# Reshaping a minibinder against ScpB

The target is ScpB, a subunit of the chromosome-organizing SMC-Scp complex, from a Candidatus Moranbacteria bacterium. The sequence may cover only one domain. Its site is a largely helical surface of hydrophobic and charged side chains, met by a two-helix, 67-residue binder. All structures are computer models, and every effect on binding is predicted from them rather than measured.

Target sequence: MDPKLSQIEAILFAAGEPVAKSKLATFLKLKEKELRSFLKELSDFYESQKSGLAIVQTKKQVQLVSAPKQGRLIADFLKKELHEPLSPSALEVLSIIAYRGPITHSGIEEIRGANSSFILRNLSIKGLIERKENPLDSRSYVYEVSLDFIKALGLGEVGELPDFEKLSQEEKSETERQEKKEL

Starting binder: MRRRRRSRLRRIHRRVYRRYGDIFLEAQREAAENGEDPGESLRRYARAYFRAFGEAAREDEREERRR

The two are predicted to dock like this:
């Protein structure tokens, strides 16, 4: 592969978004006609190899993308990831955030007694929770259920969750509860 | 004699999952196989989970009073 083709490929891959042809040509010290020829050559190479990659361009921009023929495959793959079942641990973390939010990562782990980092990332990706800057300490974050999640439950606010008032408060230990019951 | 506090939320969660967990997992898998919209499917199961959570919370409260 001509070194220019390899350089163009690397730049388009690293950019991850459309690149102005004029900017690319200037950087590589190419005339517009030369760049057009290299882009055609790169595109023809991908097609001849039946590559999973392709060049897409407008008059002014160019982008390296997945081949259009693979569009359905990619859509199915991405949908499958989003459809993975909520694990028992994910449901537990979700209930903690719903009833005790806003809550810090360490607050969640204190209740669970287990690491929750992976679960929090997955719940965020699924759109069920949001991370926000901690109003009491800007160097940390708090988690809340998303507005879309609250709407999906048919609620106006998180406080309308079943038994929210009772479950949102910290529980006393069974020993402490027995001591107070000595009325 | 001090005992480590057990979160009520964890206790209620375990009750819900013990009762309905396999059903939730199977229903989520079936929805994916049938090509349902992932976001709507996920929210439907979250809704069912929290409904069951409320029922389990009331059962847990009743058991606490009987002690």
């Amino acid at each position: 592969m001509d070194p220019k083709l390899s350089q163009i490929e690397a730049i388009l891959f690293a950019a991850g978004e459309p690149v102005a042809k004029s900017k690319l040509a200037t950087f590589l010290k190419l005339k517009e006609k030369e760049l057009r020829s290299f882009l055609k050559e790169l595109s023809d190479f991908y097609e001849s190899q039946k590559s999973g990659l392709a060049i897409v361009q407008t008059k002014k921009q160019v982008q390296l993308v997945s081949a259009p023929k693979q569009g359905r495959l990619i859509a199915d793959f991405l949908k499958k990831e989003l459809h993975e079942p909520l694990s028992p641990s994910a449901l537990e973390v979700l209930s903690i955030i719903a009833y005790r939010g806003p809550i810090t990562h360490s607050g969640i782990e204190e209740i669970r007694g287990a690491n929750s980092s992976f679960i929090l990332r997955n719940l965020s990706i699924k759109g069920l929770i949001e991370r926000k800057e901690n109003p009491l300490d800007s160097r940390s974050y708090v988690y809340e259920v998303s507005l879309d999640f609250i709407k999906a439950l048919g609620l106006g606010e998180v406080g309308e969750l079943p038994d929210f008032e009772k479950l949102s408060q910290e529980e006393k230990s069974e020993t402490e509860r027995q001591e107070k019951k000595e009325l | 004699m001090r005992r480590r506090r057990r979160s009520r939320l964890r206790r209620i969660h375990r009750r819900v999952y013990r009762r309905y967990g396999d059903i939730f997992l199977e229903a989520q898998r079936e929805a994916a196989e049938n090509g349902e919209d992932p976001g709507e499917s996920l929210r439907r199961y979250a809704r069912a989970y929290f409904r069951a959570f409320g029922e389990a919370a009331r059962e847990d409260e009743r058991e606490e009073r009987r002690r």

Below, residues numbered up to 67 are the binder's, and higher numbers are the target's. Each round modifies the baseline, the best design so far.

## Round 1

The binder takes tyrosine in place of Gln28, alanine in place of Pro38, methionine in place of Tyr45 and lysine in place of Arg47. Gln28 touches target Pro85 and hydrogen-bonds to Leu86, Pro38 meets Leu82 and His83, Tyr45 has no consistent partner, and Arg47 contacts Ala152 and Leu153.

The modelled interaction gets stronger, and all four carry forward. Tyr28 lies against Glu84 and Pro85 and bonds to the His83 backbone, while Met45 reaches Pro85 and Leu86. Ala38 keeps only His83, and Lys47 only Leu153. Fuller coverage of the Pro85 loop may explain the gain.

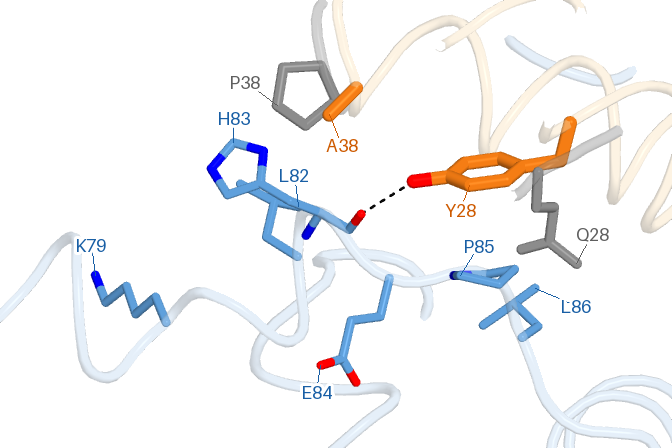
Tyr28 and Ala38 near target His83 and Pro85, with old side chains gray, new ones orange and target residues blue. In every panel, a dashed line is a polar contact in that particular model; some don't hold up in repeat predictions, and the text doesn't count them.

## Round 2

This round puts serine in place of Arg4, glutamate in place of Phe24, tyrosine in place of Leu42 and glutamine in place of Glu64. Phe24 rests on target Leu91, and Leu42 on Leu82, Pro85, Leu86 and Lys126. The others make little or no contact.

The predicted interaction weakens. Glu24 gives up Leu91. Tyr42 bonds to the Lys126 backbone but leaves Pro85, as do binder Leu25 and Tyr28, suggesting a looser hold on that loop.

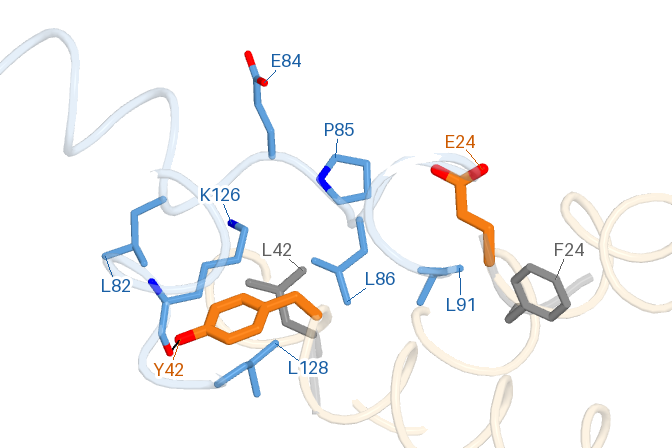
Tyr42 and Glu24 with target Pro85, Leu91 and Lys126.

## Round 3

Next come glutamine in place of Arg3, valine in place of Leu9 and leucine in place of Phe53. Arg3 is free, Leu9 contacts target Ile96, Tyr99, Arg100 and Leu167, and Phe53 covers Ser95 and Tyr99.

The result is a weaker modelled interaction. Val9 loses Arg100, and Leu53 only grazes the surface. Smaller side chains probably fill the space around Tyr99 less well.

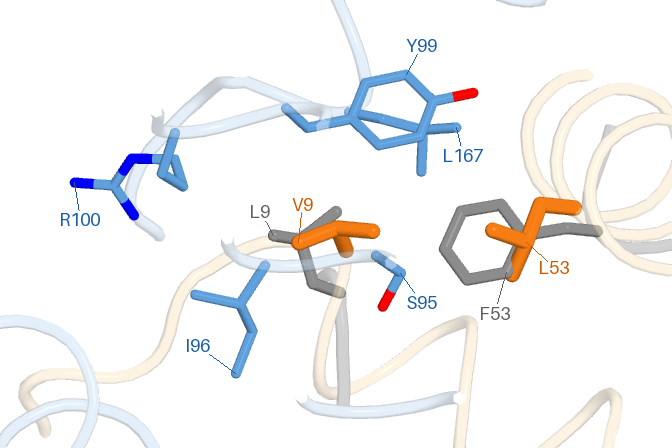
Val9 and Leu53 around target Ser95, Tyr99 and Leu167.

## Round 4

The substitutions are glutamate in place of Arg8, phenylalanine in place of Tyr17 and leucine in place of Phe50. Arg8 touches target Leu167 and pairs with Glu171, and Tyr17 meets Pro88. Phe50 occupies a pocket of Leu94, Ser95, Ala98, Tyr99, Phe149, Leu153 and Leu161.

The modelled interaction gets much weaker, with no reliable binding arrangement. Charge repulsion at Glu171 and an underfilled pocket are both plausible causes.

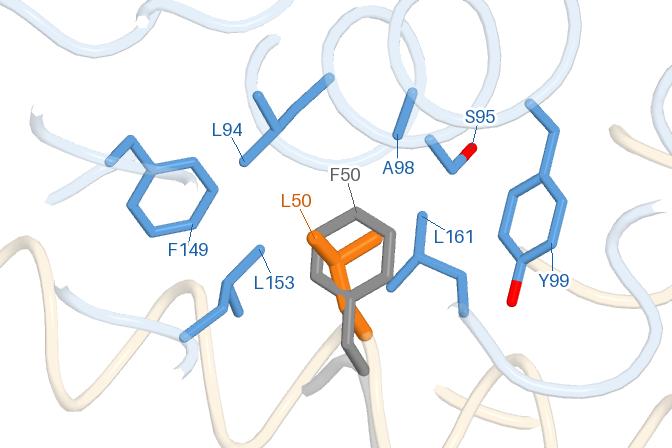
Leucine in place of Phe50, with target Leu94, Tyr99 and Phe149.

## Round 5

Glutamate in place of Arg8 returns, with leucine in place of His13 and leucine in place of Tyr28. Arg8 pairs with target Glu171, His13 bonds to the Pro88 backbone beside Leu91 and Glu92, and Tyr28 holds the Pro85 loop.

Predicted binding weakens sharply, and the binder cannot be placed with confidence. Leucine cannot make either side-chain hydrogen bond, and Glu8 again may repel Glu171.

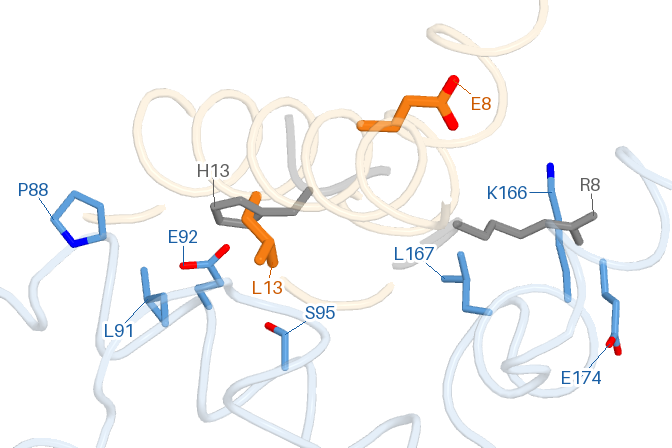
Leu13 and Glu8 with target Pro88, Glu92 and Leu167.

## Round 6

The N-terminal loop receives lysine in place of Arg5 and tyrosine in place of Arg6. Arg5 engages target Glu170 and Thr175, while Arg6 brushes Glu174.

In the model, the interaction gets weaker. Neither newcomer finds a lasting partner, though these lost peripheral contacts need not be the cause.

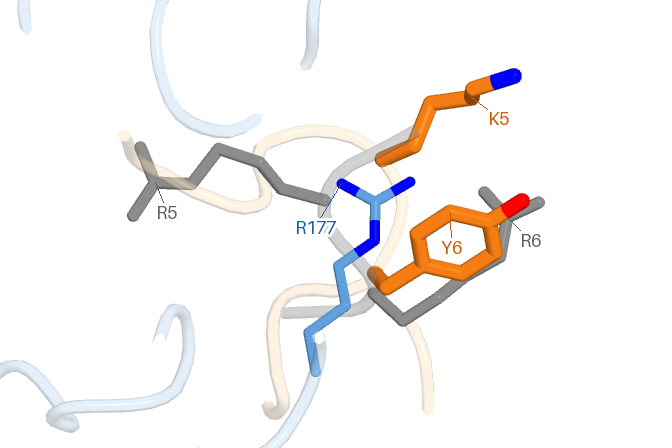
Lys5 and Tyr6 near target Arg177, with the old binder overlaid on the new pose.

## Round 7

This variant has tyrosine in place of Arg10, phenylalanine in place of Ile12, aspartate in place of Tyr49 and aspartate in place of Glu64. Arg10 forms a salt bridge with target Glu92 and contacts Ile111 and Arg112. Ile12 touches Leu167, Tyr49 touches Leu91, and Glu64 is free.

A much weaker modelled interaction follows, without a dependable pose. Removing the salt bridge and putting a charge against Leu91 could each contribute.

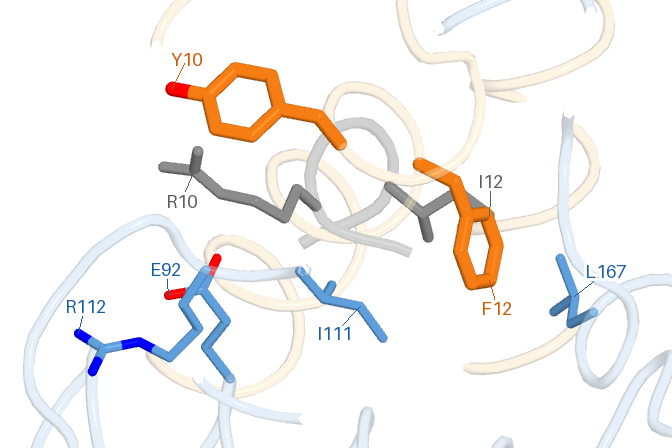
Tyr10 and Phe12, overlaid on the earlier pose, with target Glu92, Arg112 and Leu167.

## Round 8

The binder gets phenylalanine in place of Arg5 and phenylalanine in place of Arg43. Arg5 engages target Glu170 and Thr175, and Arg43 touches only Ala152.

The computed interaction strengthens, and both join the baseline. Phe43 spreads across Leu128, Asp148, Phe149 and Ala152, a mostly hydrophobic patch that likely suits a ring. Phe5 merely skims Lys172 and Ser173, so Arg5's contacts appear dispensable.

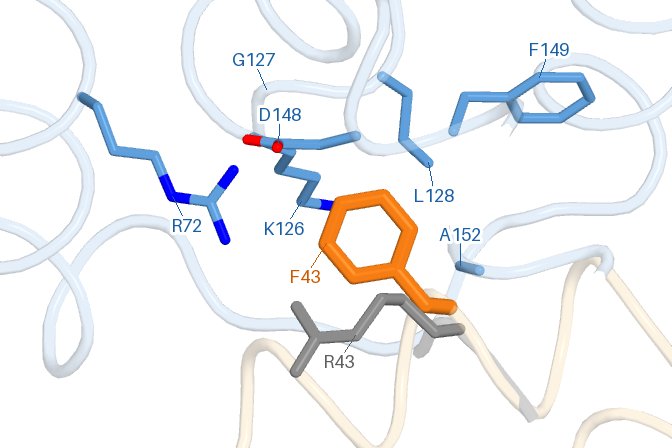
Phe43 against target Leu128, Asp148, Phe149 and Ala152.

## Round 9

This round tries leucine in place of His13, phenylalanine in place of Tyr17, valine in place of Leu42 and arginine in place of Lys47. His13 and Tyr17 meet target Pro88, Leu42 spans Pro85, Leu86 and Lys126, and Lys47 touches Leu153.

The modelled interaction becomes far weaker. Phe17 adds Leu91 and Arg47 bonds to the Ala152 backbone, but Leu13 retains only Glu92, and Val42 trades Pro85 for Leu128. Losing histidine's hydrogen bond is one likely cost.

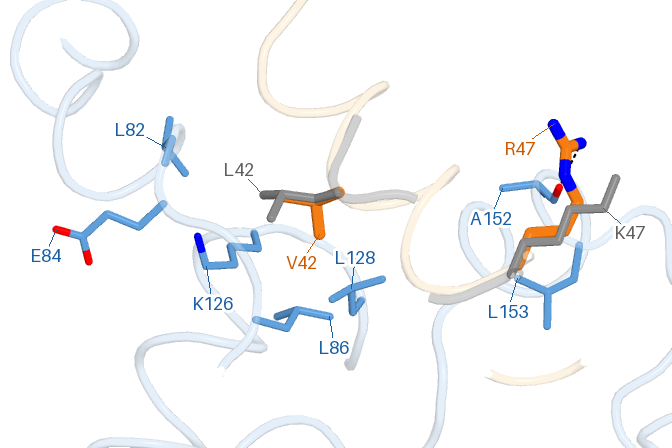
Val42 and Arg47 with target Leu86, Leu128 and Ala152.

## Round 10

Here the binder carries histidine in place of Phe5, glutamine in place of Arg8, threonine in place of Leu42 and tyrosine in place of Phe50. Phe5 is barely engaged, Arg8 contacts target Leu167 and Glu171, Leu42 meets the Pro85 loop, and Phe50 fills its pocket.

Predicted binding is much weaker, and no credible pose emerges. The largely nonpolar pocket may not accept a hydroxyl, and threonine offers less hydrophobic surface than leucine.

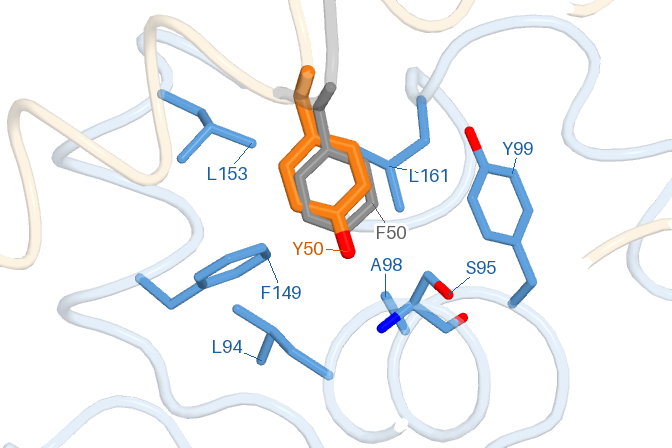
Tyrosine in place of Phe50, with target Ala98, Phe149 and Leu161.

## Round 11

The substitutions are arginine in place of Phe5, methionine in place of Tyr17 and phenylalanine in place of Tyr28. Phe5 skims the target, Tyr17 touches Pro88, and Tyr28 rests on Pro85 while bonding to the His83 backbone.

The modelled interaction grows stronger, making this the baseline. Met17 contacts Pro88 and Leu91, Phe28 lies along His83, Glu84 and Pro85, and Arg5 has no steady partner. Nonpolar packing may outweigh the lost hydrogen bond, though no substitution can be credited alone.

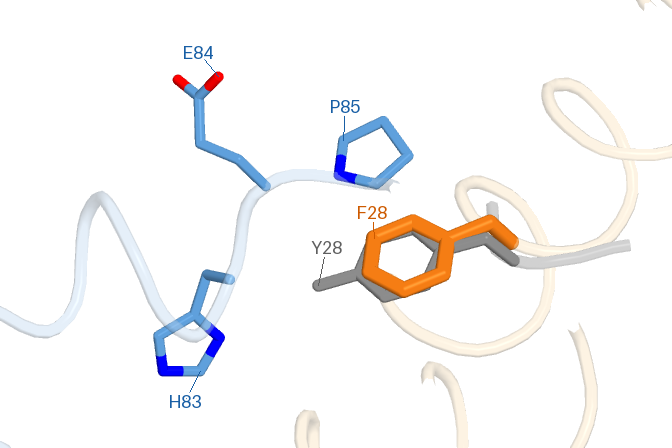
Phe28 beside target His83, Glu84 and Pro85.

## Round 12

Next are phenylalanine in place of Arg2, glutamate in place of Tyr49 and arginine in place of Glu61. Arg2 is free, Tyr49 covers target Leu91 and Ser95, and Glu61 pairs with Lys166.

The predicted interaction weakens greatly, leaving the binder's placement uncertain. Glu49 would bring negative charge near Leu91 and Glu92, and Arg61 could repel Lys166.

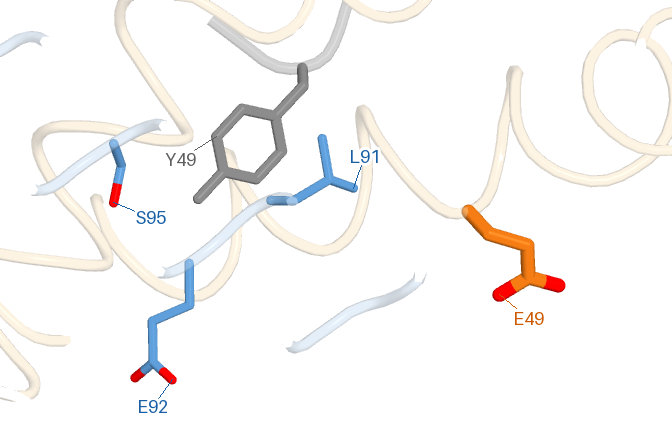
Glu49, overlaid on the earlier pose, with target Leu91, Glu92 and Ser95.

## Round 13

The binder takes phenylalanine in place of His13 and leucine in place of Ala46. His13 bonds to the target's Pro88 backbone, while Ala46 lightly touches Leu94, Phe149 and Leu153.

The modelled interaction ends up much weaker. Phe13 keeps histidine's neighbors but not its hydrogen bond. Leu46 presses on Leu94 and Leu128, and nearby Leu42 and Phe43 shed contacts, which may indicate crowding.

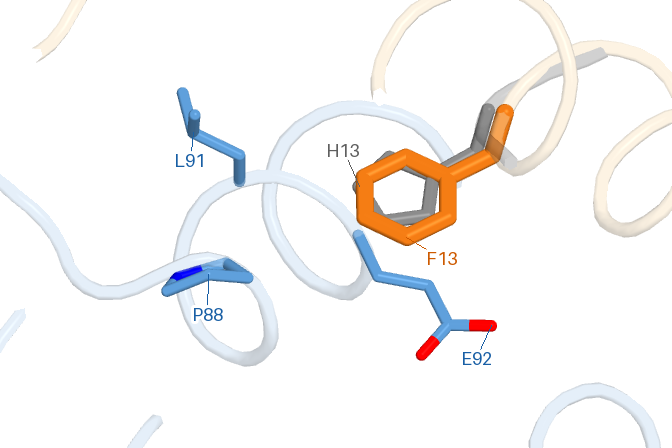
Phe13 with target Pro88, Leu91 and Glu92.

## Round 14

This variant has tryptophan in place of Phe28, valine in place of Leu42, histidine in place of Phe43 and proline in place of Glu61. Phe28 and Leu42 flank target Pro85, Phe43 covers the Phe149 patch, and Glu61 pairs with Lys166.

Computed binding gets weaker. Trp28 preserves the ring's contacts, but Val42 loses Pro85 and His43 retains only Ala152. Pro61 drops the salt bridge and may disturb its helix. Any of these losses could matter.

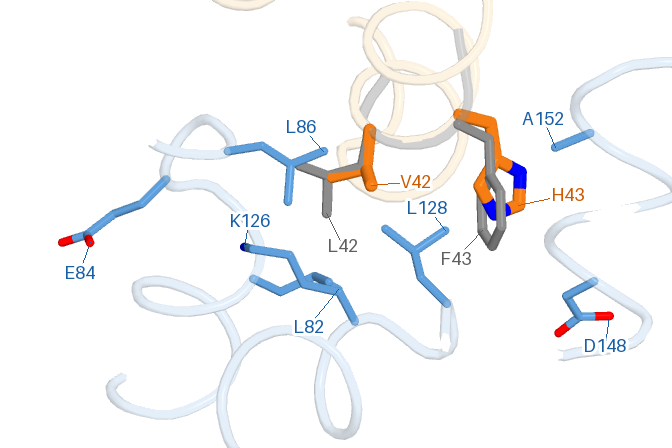
Val42 and His43 with target Leu86, Leu128 and Ala152.

## Round 15

This round brings leucine in place of Ser7, histidine in place of Lys47, glutamate in place of Tyr49 and tyrosine in place of Phe53. Ser7 grazes target Ile111 and Glu171, Lys47 touches Leu153, Tyr49 covers Leu91 and Ser95, and Phe53 meets Ser95, Tyr99 and Leu167.

The modelled interaction is far weaker, with no trustworthy pose. An acid at position 49 is again suspect, though never tested alone.

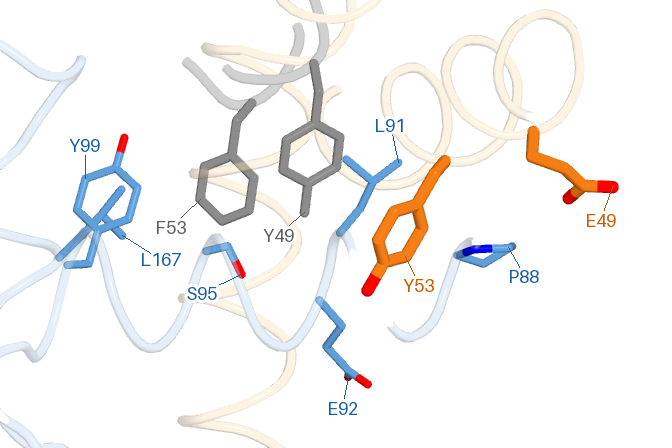
Glu49 and Tyr53, overlaid on the earlier pose, with target Leu91, Ser95 and Tyr99.

## What the predictions favor

The best design comes from round 11, with a confidently modelled interface and a far stronger predicted interaction than the start. It keeps Met17, Phe28, Ala38, Phe43, Met45 and Lys47 as its substitutions.

Final binder: MRRRRRSRLRRIHRRVMRRYGDIFLEAFREAAENGEDAGESLFRMAKAYFRAFGEAAREDEREERRR

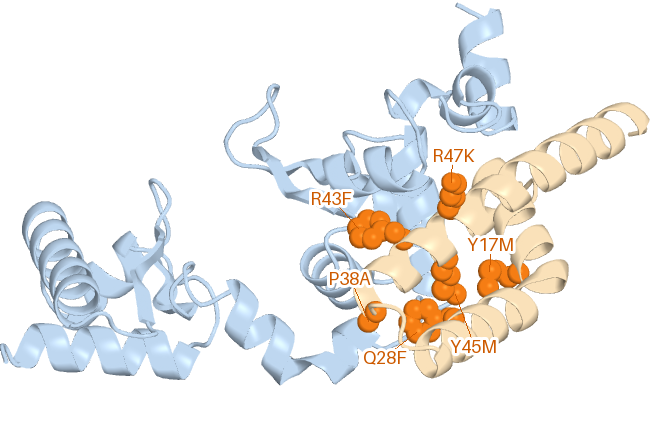
The final complex, with the target pale blue, the binder pale orange and side chains that differ from the start as orange spheres.

Because substitutions came in groups, each preference is an inference. The predictions favor a hydrophobic center: binder Phe50 in the pocket between target Leu94 and Phe149, Leu9 and Phe53 around Tyr99, Phe43 over Leu128, and Tyr49 and Met17 against Leu91. The target's Pro85 loop suits a ring at binder position 28, with Leu42 and Met45 alongside.

They also favor keeping specific polar partners: binder His13 for the Pro88 backbone, Arg10 for Glu92, Arg8 near Glu171 and Glu61 for Lys166. Changes to avoid include acids at binder positions 8 and 49, nonpolar replacements for His13, smaller or hydroxyl-bearing replacements for Leu42, Phe50 and Phe53, and possibly added bulk at Ala46.